# Editing a minibinder against a Flavobacteriales DUF6438 protein

The target was a DUF6438 domain-containing protein from a Flavobacteriales bacterium.

Target sequence: MNKLFLILFSILLSCGLTKKANTSEIEFIISLQRTACFGTCPIYKIEIFSDGSGIYTGTRFVENIGITKFSLSETQLNLILTKAEAIGFTSMKEEYSEPISDLPTTFIQIKDKRIRDYTGAPKTLKNLENLIDQLYQKAIKQ

Starting binder sequence: QELEYLKEFMKETEDITDYDDVDFLEEQFEKFEEFLKQGPTEEEVEEFFEQFKREYEELKRRKEQQ

The two are predicted to dock like this:
């Protein structure tokens, strides 16, 4: 009885430890997508996950066509997230659209908030979008 | 309180989005995060920002001389 009980107890501990190792979820948290215009606007998407891993998808008028994997440091990821909070990203409109033509639309998502940025967005939102671009560019030059 | 200091940092660095300045922004942000872990006084945080501003002005001067 004691030996069987000890064996079962050890198995349960192992399962619990395995579940602890698997409770670290990697989830999508940031995306930036730039779409077409009437000119040669770069068409691409940047997707970043909670562990700093990232996927770049280049479609047209970009240096890197196709899929490029990259990684951001914890500092770089925190920089994006902290800037988003500082500018009040979650309190911004879900859409910025004035009646202007021939401009690309940018989609930016951080966690559960997605913004369609066509025209008339605050400069602080534009600066956040540019920061994400610059950190990707830095990551691929390493 | 750390969040409010981090928001202040972002306000002070709002215009640092140029590719050549992003390395400086990242470096200063890392320094500031580590500095905040030391539990600084409000005066010490203000001194950090004064030093940050001096370093940024020096960076801009060097870039203009190139």
């Amino acid at each position: 009885m004691n030996k069987l009980f000890l064996i079962l107890f050890s198995i349960l501990l192992s399962c619990g430890l395995t579940k602890k190792a698997n409770t670290s979820e990697i989830e999508f948290i940031i995306s930036l997508q730039r779409t077409a215009c009437f000119g040669t606007c770069p068409i691409y998407k940047i997707e970043i996950f909670s562990d700093g891993s990232g996927i770049y998808t280049g479609t047209r008028f970009v240096e890197n066509i196709g899929i490029t994997k990259f990684s951001l440091s914890e500092t770089q990821l925190n920089l994006i997230l902290t800037k988003a909070e500082a500018i009040g990203f979650t309190s911004m409109k879900e859409e910025y659209s004035e009646p202007i033509s021939d401009l690309p639309t940018t989609f930016i998502q951080i966690k559960d908030k997605r913004i369609r940025d066509y025209t008339g967005a605050p400069k602080t939102l534009k600066n956040l979008e540019n920061l994400i671009d610059q950190l990707y560019q830095k990551a691929i030059k390493q | 309180q750390e969040l409010e200091y981090l928001k202040e940092f972002m306000k002070e660095t709002e215009d640092i989005t140029d590719y050549d300045d992003v390395d400086f922004l990242e470096e200063q942000f890392e320094k500031f995060e580590e500095f905040l872990k030391q539990g600084p006084t409000e005066e010490e945080v203000e001194e950090f920002f004064e030093q940050f501003k001096r370093e940024y002005e020096e960076l801009k001067r060097r870039k203009e001389q190139q």

All structures here were computed rather than measured, so every effect on binding is a prediction.

## L6I

Leu6, in the binder's first helix, rested against the target's Thr82. L6I merited a look because it impaired predicted binding. Isoleucine still reached Thr82, but the binder's Leu3 lost contact with the target's Glu85. Branching closer to the backbone may have suited this helix less well.

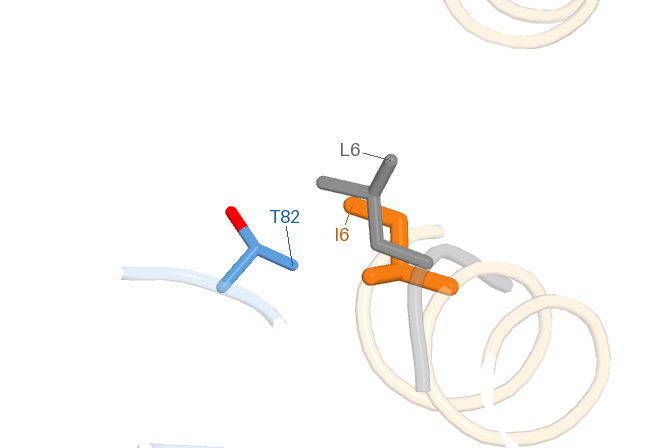
L6I beside Thr82, with the old side chain in gray, the new one in orange and target residues in blue. The close-ups each come from a single predicted structure, whose polar contacts are dashed; a bond that most other predictions lack is treated as absent in the text.

## D15N and V22W

The binder's Asp15, in a loop, had no lasting target contact, while Val22, in the second helix, lay against the target's Gln134 and Leu135. Predicted binding with D15N and V22W worsened. Asn15 remained free, and Trp22 met Leu131 and Gln134 but not Leu135. The binder's Glu33 gained a hydrogen bond to Asn78, but its Glu14 lost a salt bridge to Lys83 and a hydrogen bond to Asn127. The indole may have been too bulky, although neither edit was tried alone.

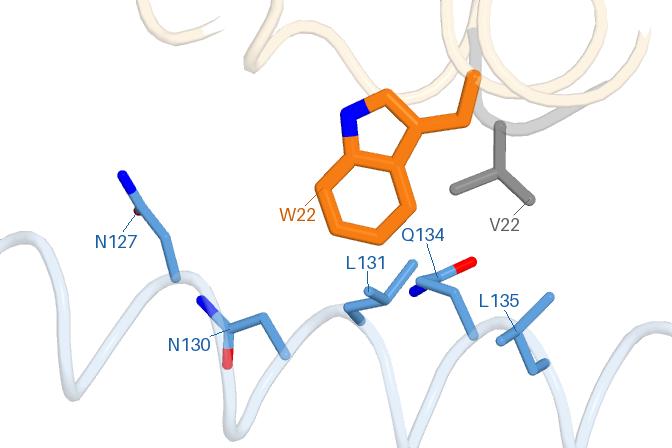
V22W among the target's Asn127, Asn130, Leu131, Gln134 and Leu135.

## F29L

Phe29, in the binder's second helix, covered the target's Thr75, Asn78, Leu79 and Thr82. Modelled binding under F29L was severely impaired. Leucine kept only Thr75 and Leu79, and the binder shifted, losing contacts along its first helix. A broad, flat ring was probably needed to span this stretch of target helix.

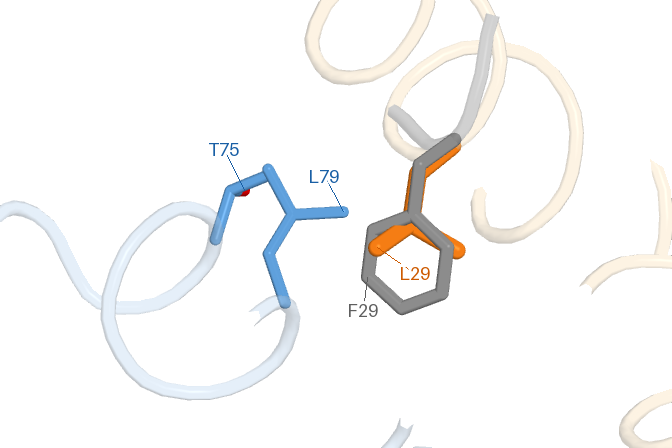
F29L with the target's Thr75 and Leu79, the old binder superimposed on the new pose.

## L6E and E26K

The binder's Leu6 touched the target's Thr82, and its Glu26, in the second helix, formed a hydrogen bond with Gln76 and a salt bridge with Lys138. L6E with E26K deserved attention because it sharply impaired predicted binding. No reliable bound arrangement emerged. Lys26 would have faced a like charge at Lys138, and Glu6 would have put charge into a packing site, so either could have been responsible.

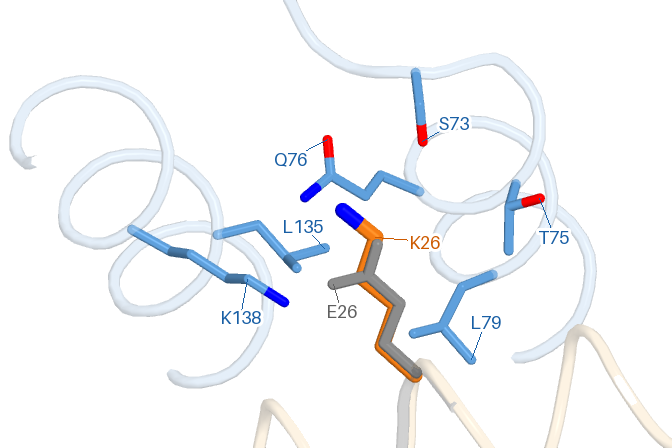
E26K near the target's Gln76, Leu79, Leu135 and Lys138, the candidate superimposed on the earlier pose.

## E14H

Glu14, late in the binder's first helix, paired with the target's Lys83 and hydrogen-bonded to Asn127 through both side chain and backbone. Computed binding with E14H worsened. Histidine gave up these interactions and merely leaned on the target's Thr124. Being largely neutral, it probably could not replace a carboxylate that both complemented a lysine and accepted a hydrogen bond.

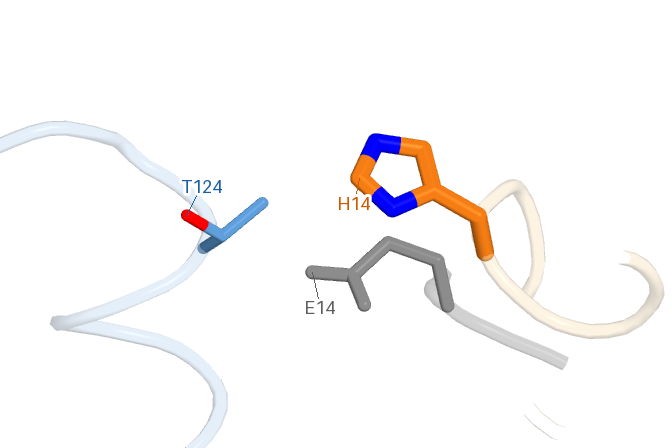
E14H beside the target's Thr124, the old binder superimposed on the new pose.

## E33D

Glu33, in the binder's second helix, only grazed the target's Thr75 and Asn78. Predicted binding under E33D was impaired. The shorter aspartate made no lasting contact, and the binder moved: its first helix picked up Thr75 and Asn78 while losing Glu85 and Ala86. Aspartate's weaker preference for helices may have mattered, since so light a contact hardly explained the shift.

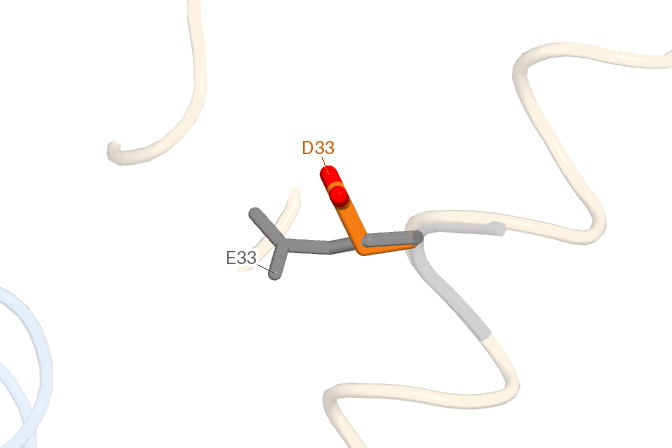
E33D, the old binder superimposed on the new pose, with no target residue near enough to draw.

## K7Y and D18Q

Lys7, in the binder's first helix, lay on the target's Ala86, and the loop residue Asp18 brushed Gln134. K7Y with D18Q was of interest because it scarcely moved predicted binding. Tyr7 spread over Thr82, Glu85 and Ala86 and hydrogen-bonded to Glu85, while Gln18 had no steady partner. Losses at the binder's Leu3 and Thr17, which left Glu85 and Asn127 respectively, may have offset the ring's gains.

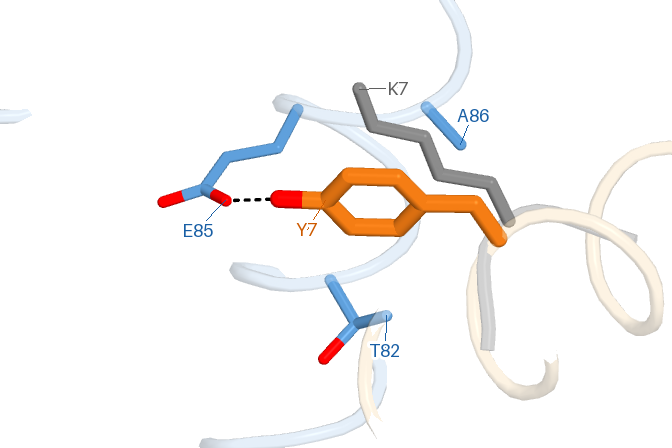
K7Y with the target's Thr82, Glu85 and Ala86.

## L3R and D18M

Leu3, near the start of the binder's first helix, rested on the target's Glu85, and Asp18 skimmed Gln134. Modelled binding with L3R and D18M held about level. Both Arg3 and the binder's Lys7 formed salt bridges with Glu85, while Met18 found no partner and Thr17 left the target's Asn127. Ion pairs at an interface's edge compete with water, which may explain the lack of net gain.

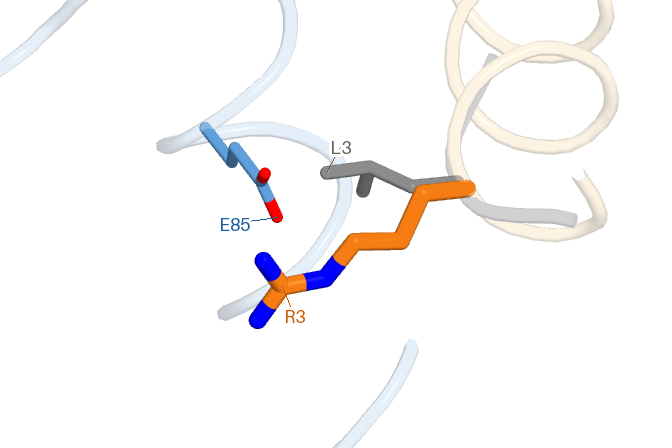
L3R beside the target's Glu85.

## L25I

Leu25, in the binder's second helix, sat against the target's Leu79. Computed binding under L25I was impaired. Isoleucine hardly reached Leu79, and the binder's Glu14 and Thr17 both loosened their hold on Asn127. With size and hydrophobicity essentially unchanged, the likely cause was shape, since leucine carries its branch farther from the backbone.

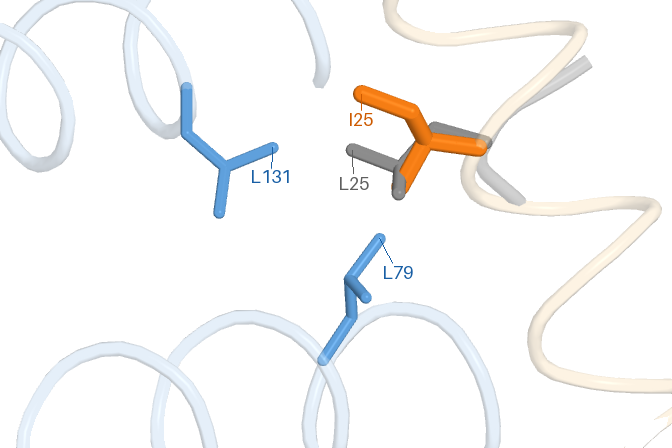
L25I near the target's Leu79 and Leu131.

## L3Q and Y19E

The binder's Leu3 touched the target's Glu85, and Tyr19, at the start of the second helix, lay on Gln134. L3Q with Y19E repaid a look because it improved predicted binding. Both new side chains only grazed the old partners, but the backbone of the binder's Thr17 gained a hydrogen bond to Gln134. Removing the ring may have let the loop settle, and an acid plausibly suited the target's nearby Lys138 and Lys141. The edits could not be credited separately, and both were carried forward in the best design so far.

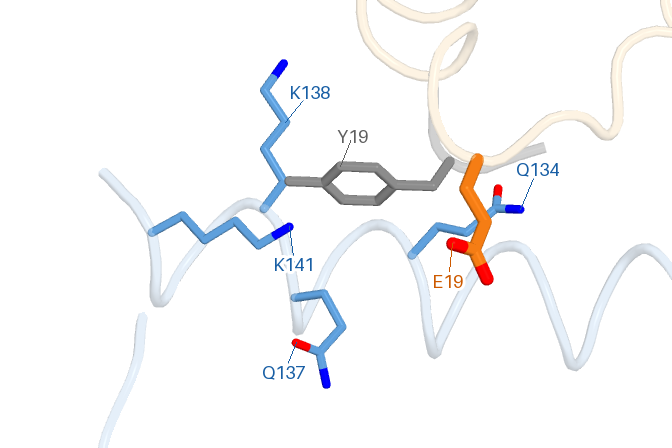
Y19E near the target's Gln134, Gln137, Lys138 and Lys141.

## D18E and F29N

The binder's Asp18 lightly touched the target's Gln134, and Phe29 now covered Asn78, Leu79 and Thr82. Predicted binding with D18E and F29N worsened greatly, and the candidate had no dependable placement on the target. Replacing the ring with a small polar amide was the likelier cause, given the result with F29L, though D18E could not be excluded.

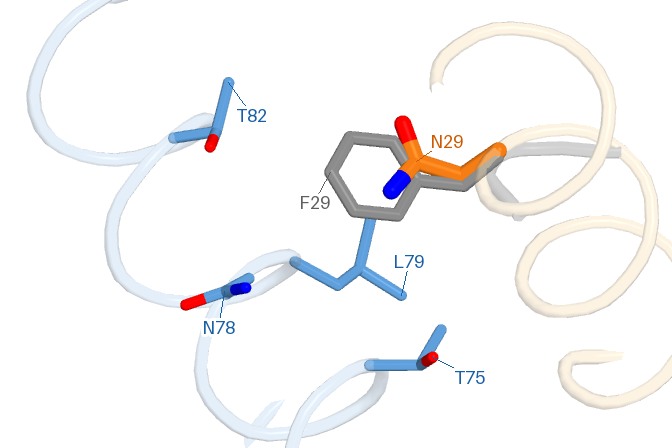
F29N with the target's Thr75, Asn78, Leu79 and Thr82, the candidate superimposed on the earlier pose.

## M10F and E19W

Met10, in the binder's first helix, nestled among the target's Leu79, Thr82, Lys83 and Ala86, while Glu19 grazed Gln134. Modelled binding under M10F and E19W was heavily impaired. Phe10 kept the same neighbors, and Trp19 reached Gln137, Lys138 and Lys141. New polar contacts appeared elsewhere, but the binder's Glu14 lost its side-chain bonds to Lys83 and Asn127. A rigid ring may have fitted less well than flexible methionine, or losing the acid at position 19 may have been costly.

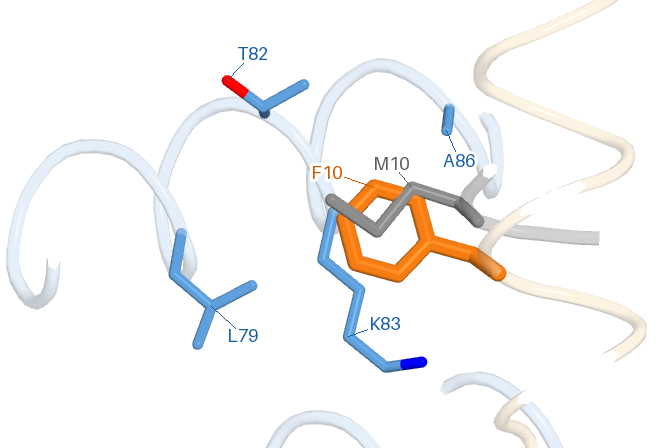
M10F among the target's Leu79, Thr82, Lys83 and Ala86.

## V22L

In the best design so far, the binder's Val22 rested only on the target's Leu135. V22L merited attention because it improved predicted binding. Leucine kept Leu135 and extended to Gln134 and Lys138. Its extra reach probably filled space against their aliphatic portions without the bulk of tryptophan, and leucine also favors helices more than valine does. V22L was carried forward.

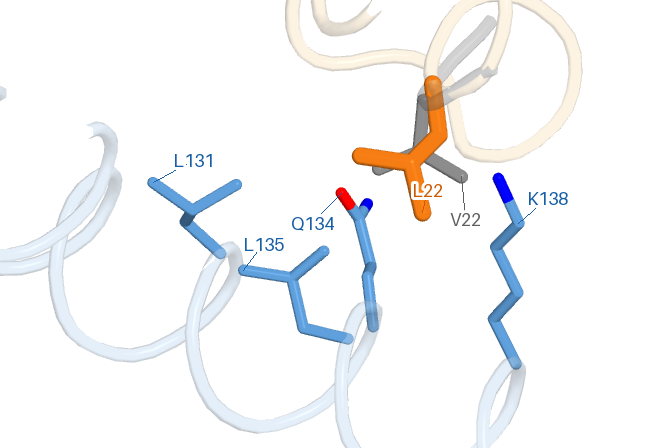
V22L among the target's Leu131, Gln134, Leu135 and Lys138.

## E30L

Glu30, in the binder's second helix, made glancing contact with the target's Thr75. Computed binding with E30L held roughly steady, and the edit was not kept. Leucine came no more firmly against Thr75, so it probably buried little surface. Elsewhere, the binder's Glu19 traded a salt bridge with Lys141 for contact with Gln134.

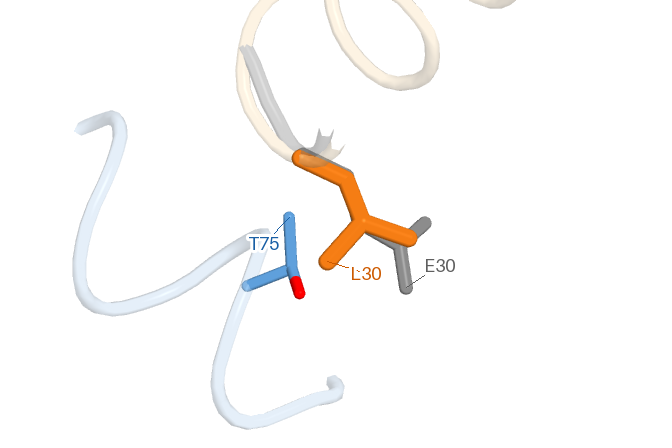
E30L beside the target's Thr75.

## I16V and T17D

In the binder's loop, Ile16 had no lasting target contact, while Thr17 hydrogen-bonded through its backbone to the target's Gln134. Predicted binding under I16V and T17D was impaired. Neither new residue engaged the target, and the binder's Glu14 lost its salt bridge to Lys83, its contact with Thr124 and a hydrogen bond to Asn127. A change in loop shape may have unseated that glutamate.

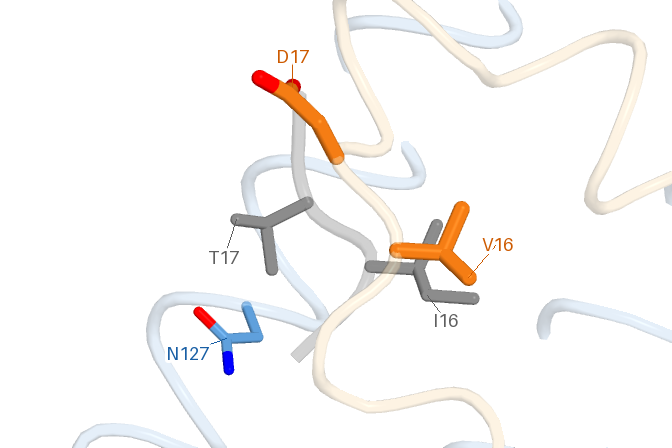
T17D and I16V near the target's Asn127.

## I16V and F29Y

The binder's Ile16 lay clear of the target, while Phe29 spanned Thr75, Asn78, Leu79 and Thr82. I16V with F29Y was of note because it impaired modelled binding. Val16 stayed clear, and Tyr29 retained the other contacts but exchanged packing on Thr82 for a hydrogen bond. That bond may not have repaid the cost of stripping water from the hydroxyl, although I16V could also have contributed.

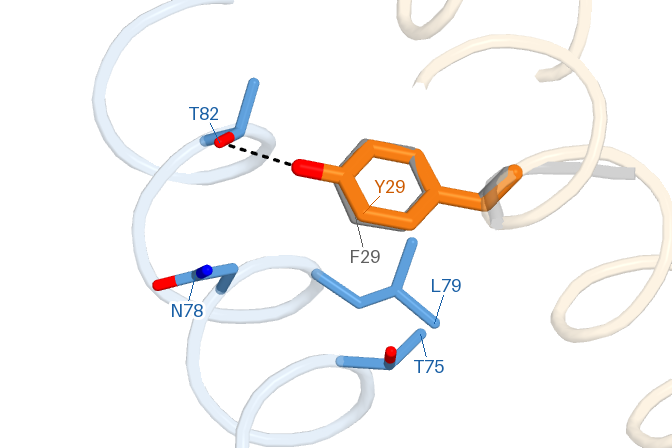
F29Y with the target's Thr75, Asn78, Leu79 and Thr82.

## K11L and T17D

Lys11, in the binder's first helix, had no steady target partner, and Thr17's backbone bonded to the target's Gln134. Predicted binding with K11L and T17D worsened. Leu11 reached Ala86 as the binder's Met10 left it, and Gln3 gained a hold on Glu85. Asp17 only brushed Gln134, and the binder's Glu14 again lost Lys83 and Thr124. The recurrence pointed to T17D, without isolating it.

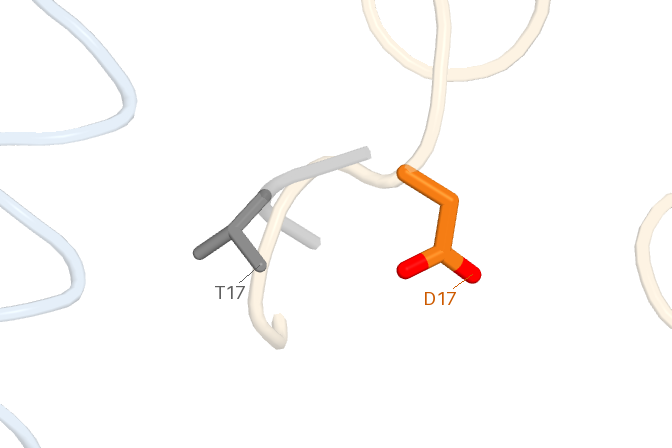
T17D, the old binder superimposed on the new pose, with no target residue near enough to draw.

## The final design

The best design overall carried L3Q, Y19E and V22L. Its predicted binding was far better than that of the starting design, and its interface was modelled with confidence.

Final binder sequence: QEQEYLKEFMKETEDITDEDDLDFLEEQFEKFEEFLKQGPTEEEVEEFFEQFKREYEELKRRKEQQ

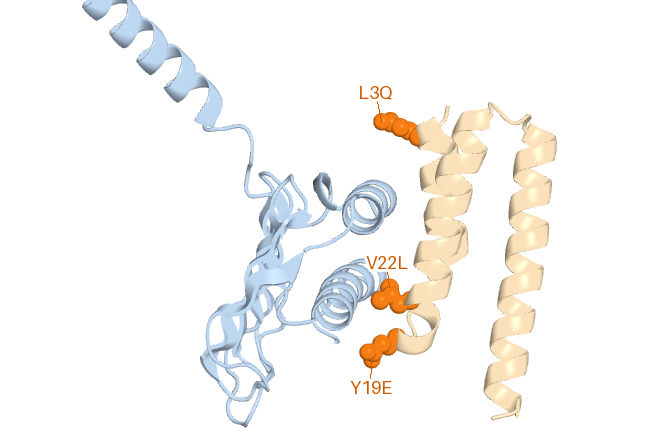
The final complex, with the target in pale blue, the binder in pale orange and the changed side chains as orange spheres.

## What the target wanted from a binder

The predictions favored well-fitted nonpolar side chains against the target's helices: Phe29 across Thr75, Asn78, Leu79 and Thr82, Leu25 on Leu79, and Leu22 against Gln134, Leu135 and Lys138. Met10 lay between Leu79 and Ala86 in the favored design, and leucine was preferred to isoleucine at binder position 6.

Around this core, the predictions favored acids facing the target's lysines. The binder's Glu14 paired with Lys83 and bonded to Asn127, Asp23 and Glu26 paired with Lys138, and Glu19 reached Lys141. Thr17 secured the loop to Gln134 through its backbone, while binder positions 3, 7, 18 and 30 appeared more tolerant.

The models argued against shrinking Phe29, replacing Glu14 with histidine, shortening Glu33 or exchanging Leu25 for isoleucine. Less directly, paired edits warned against polar groups at binder position 29, lysine at 26, aspartate at 17 and large rings at 10, 19 or 22. Added contacts alone did not ensure better predicted binding, particularly when Glu14 lost its partners.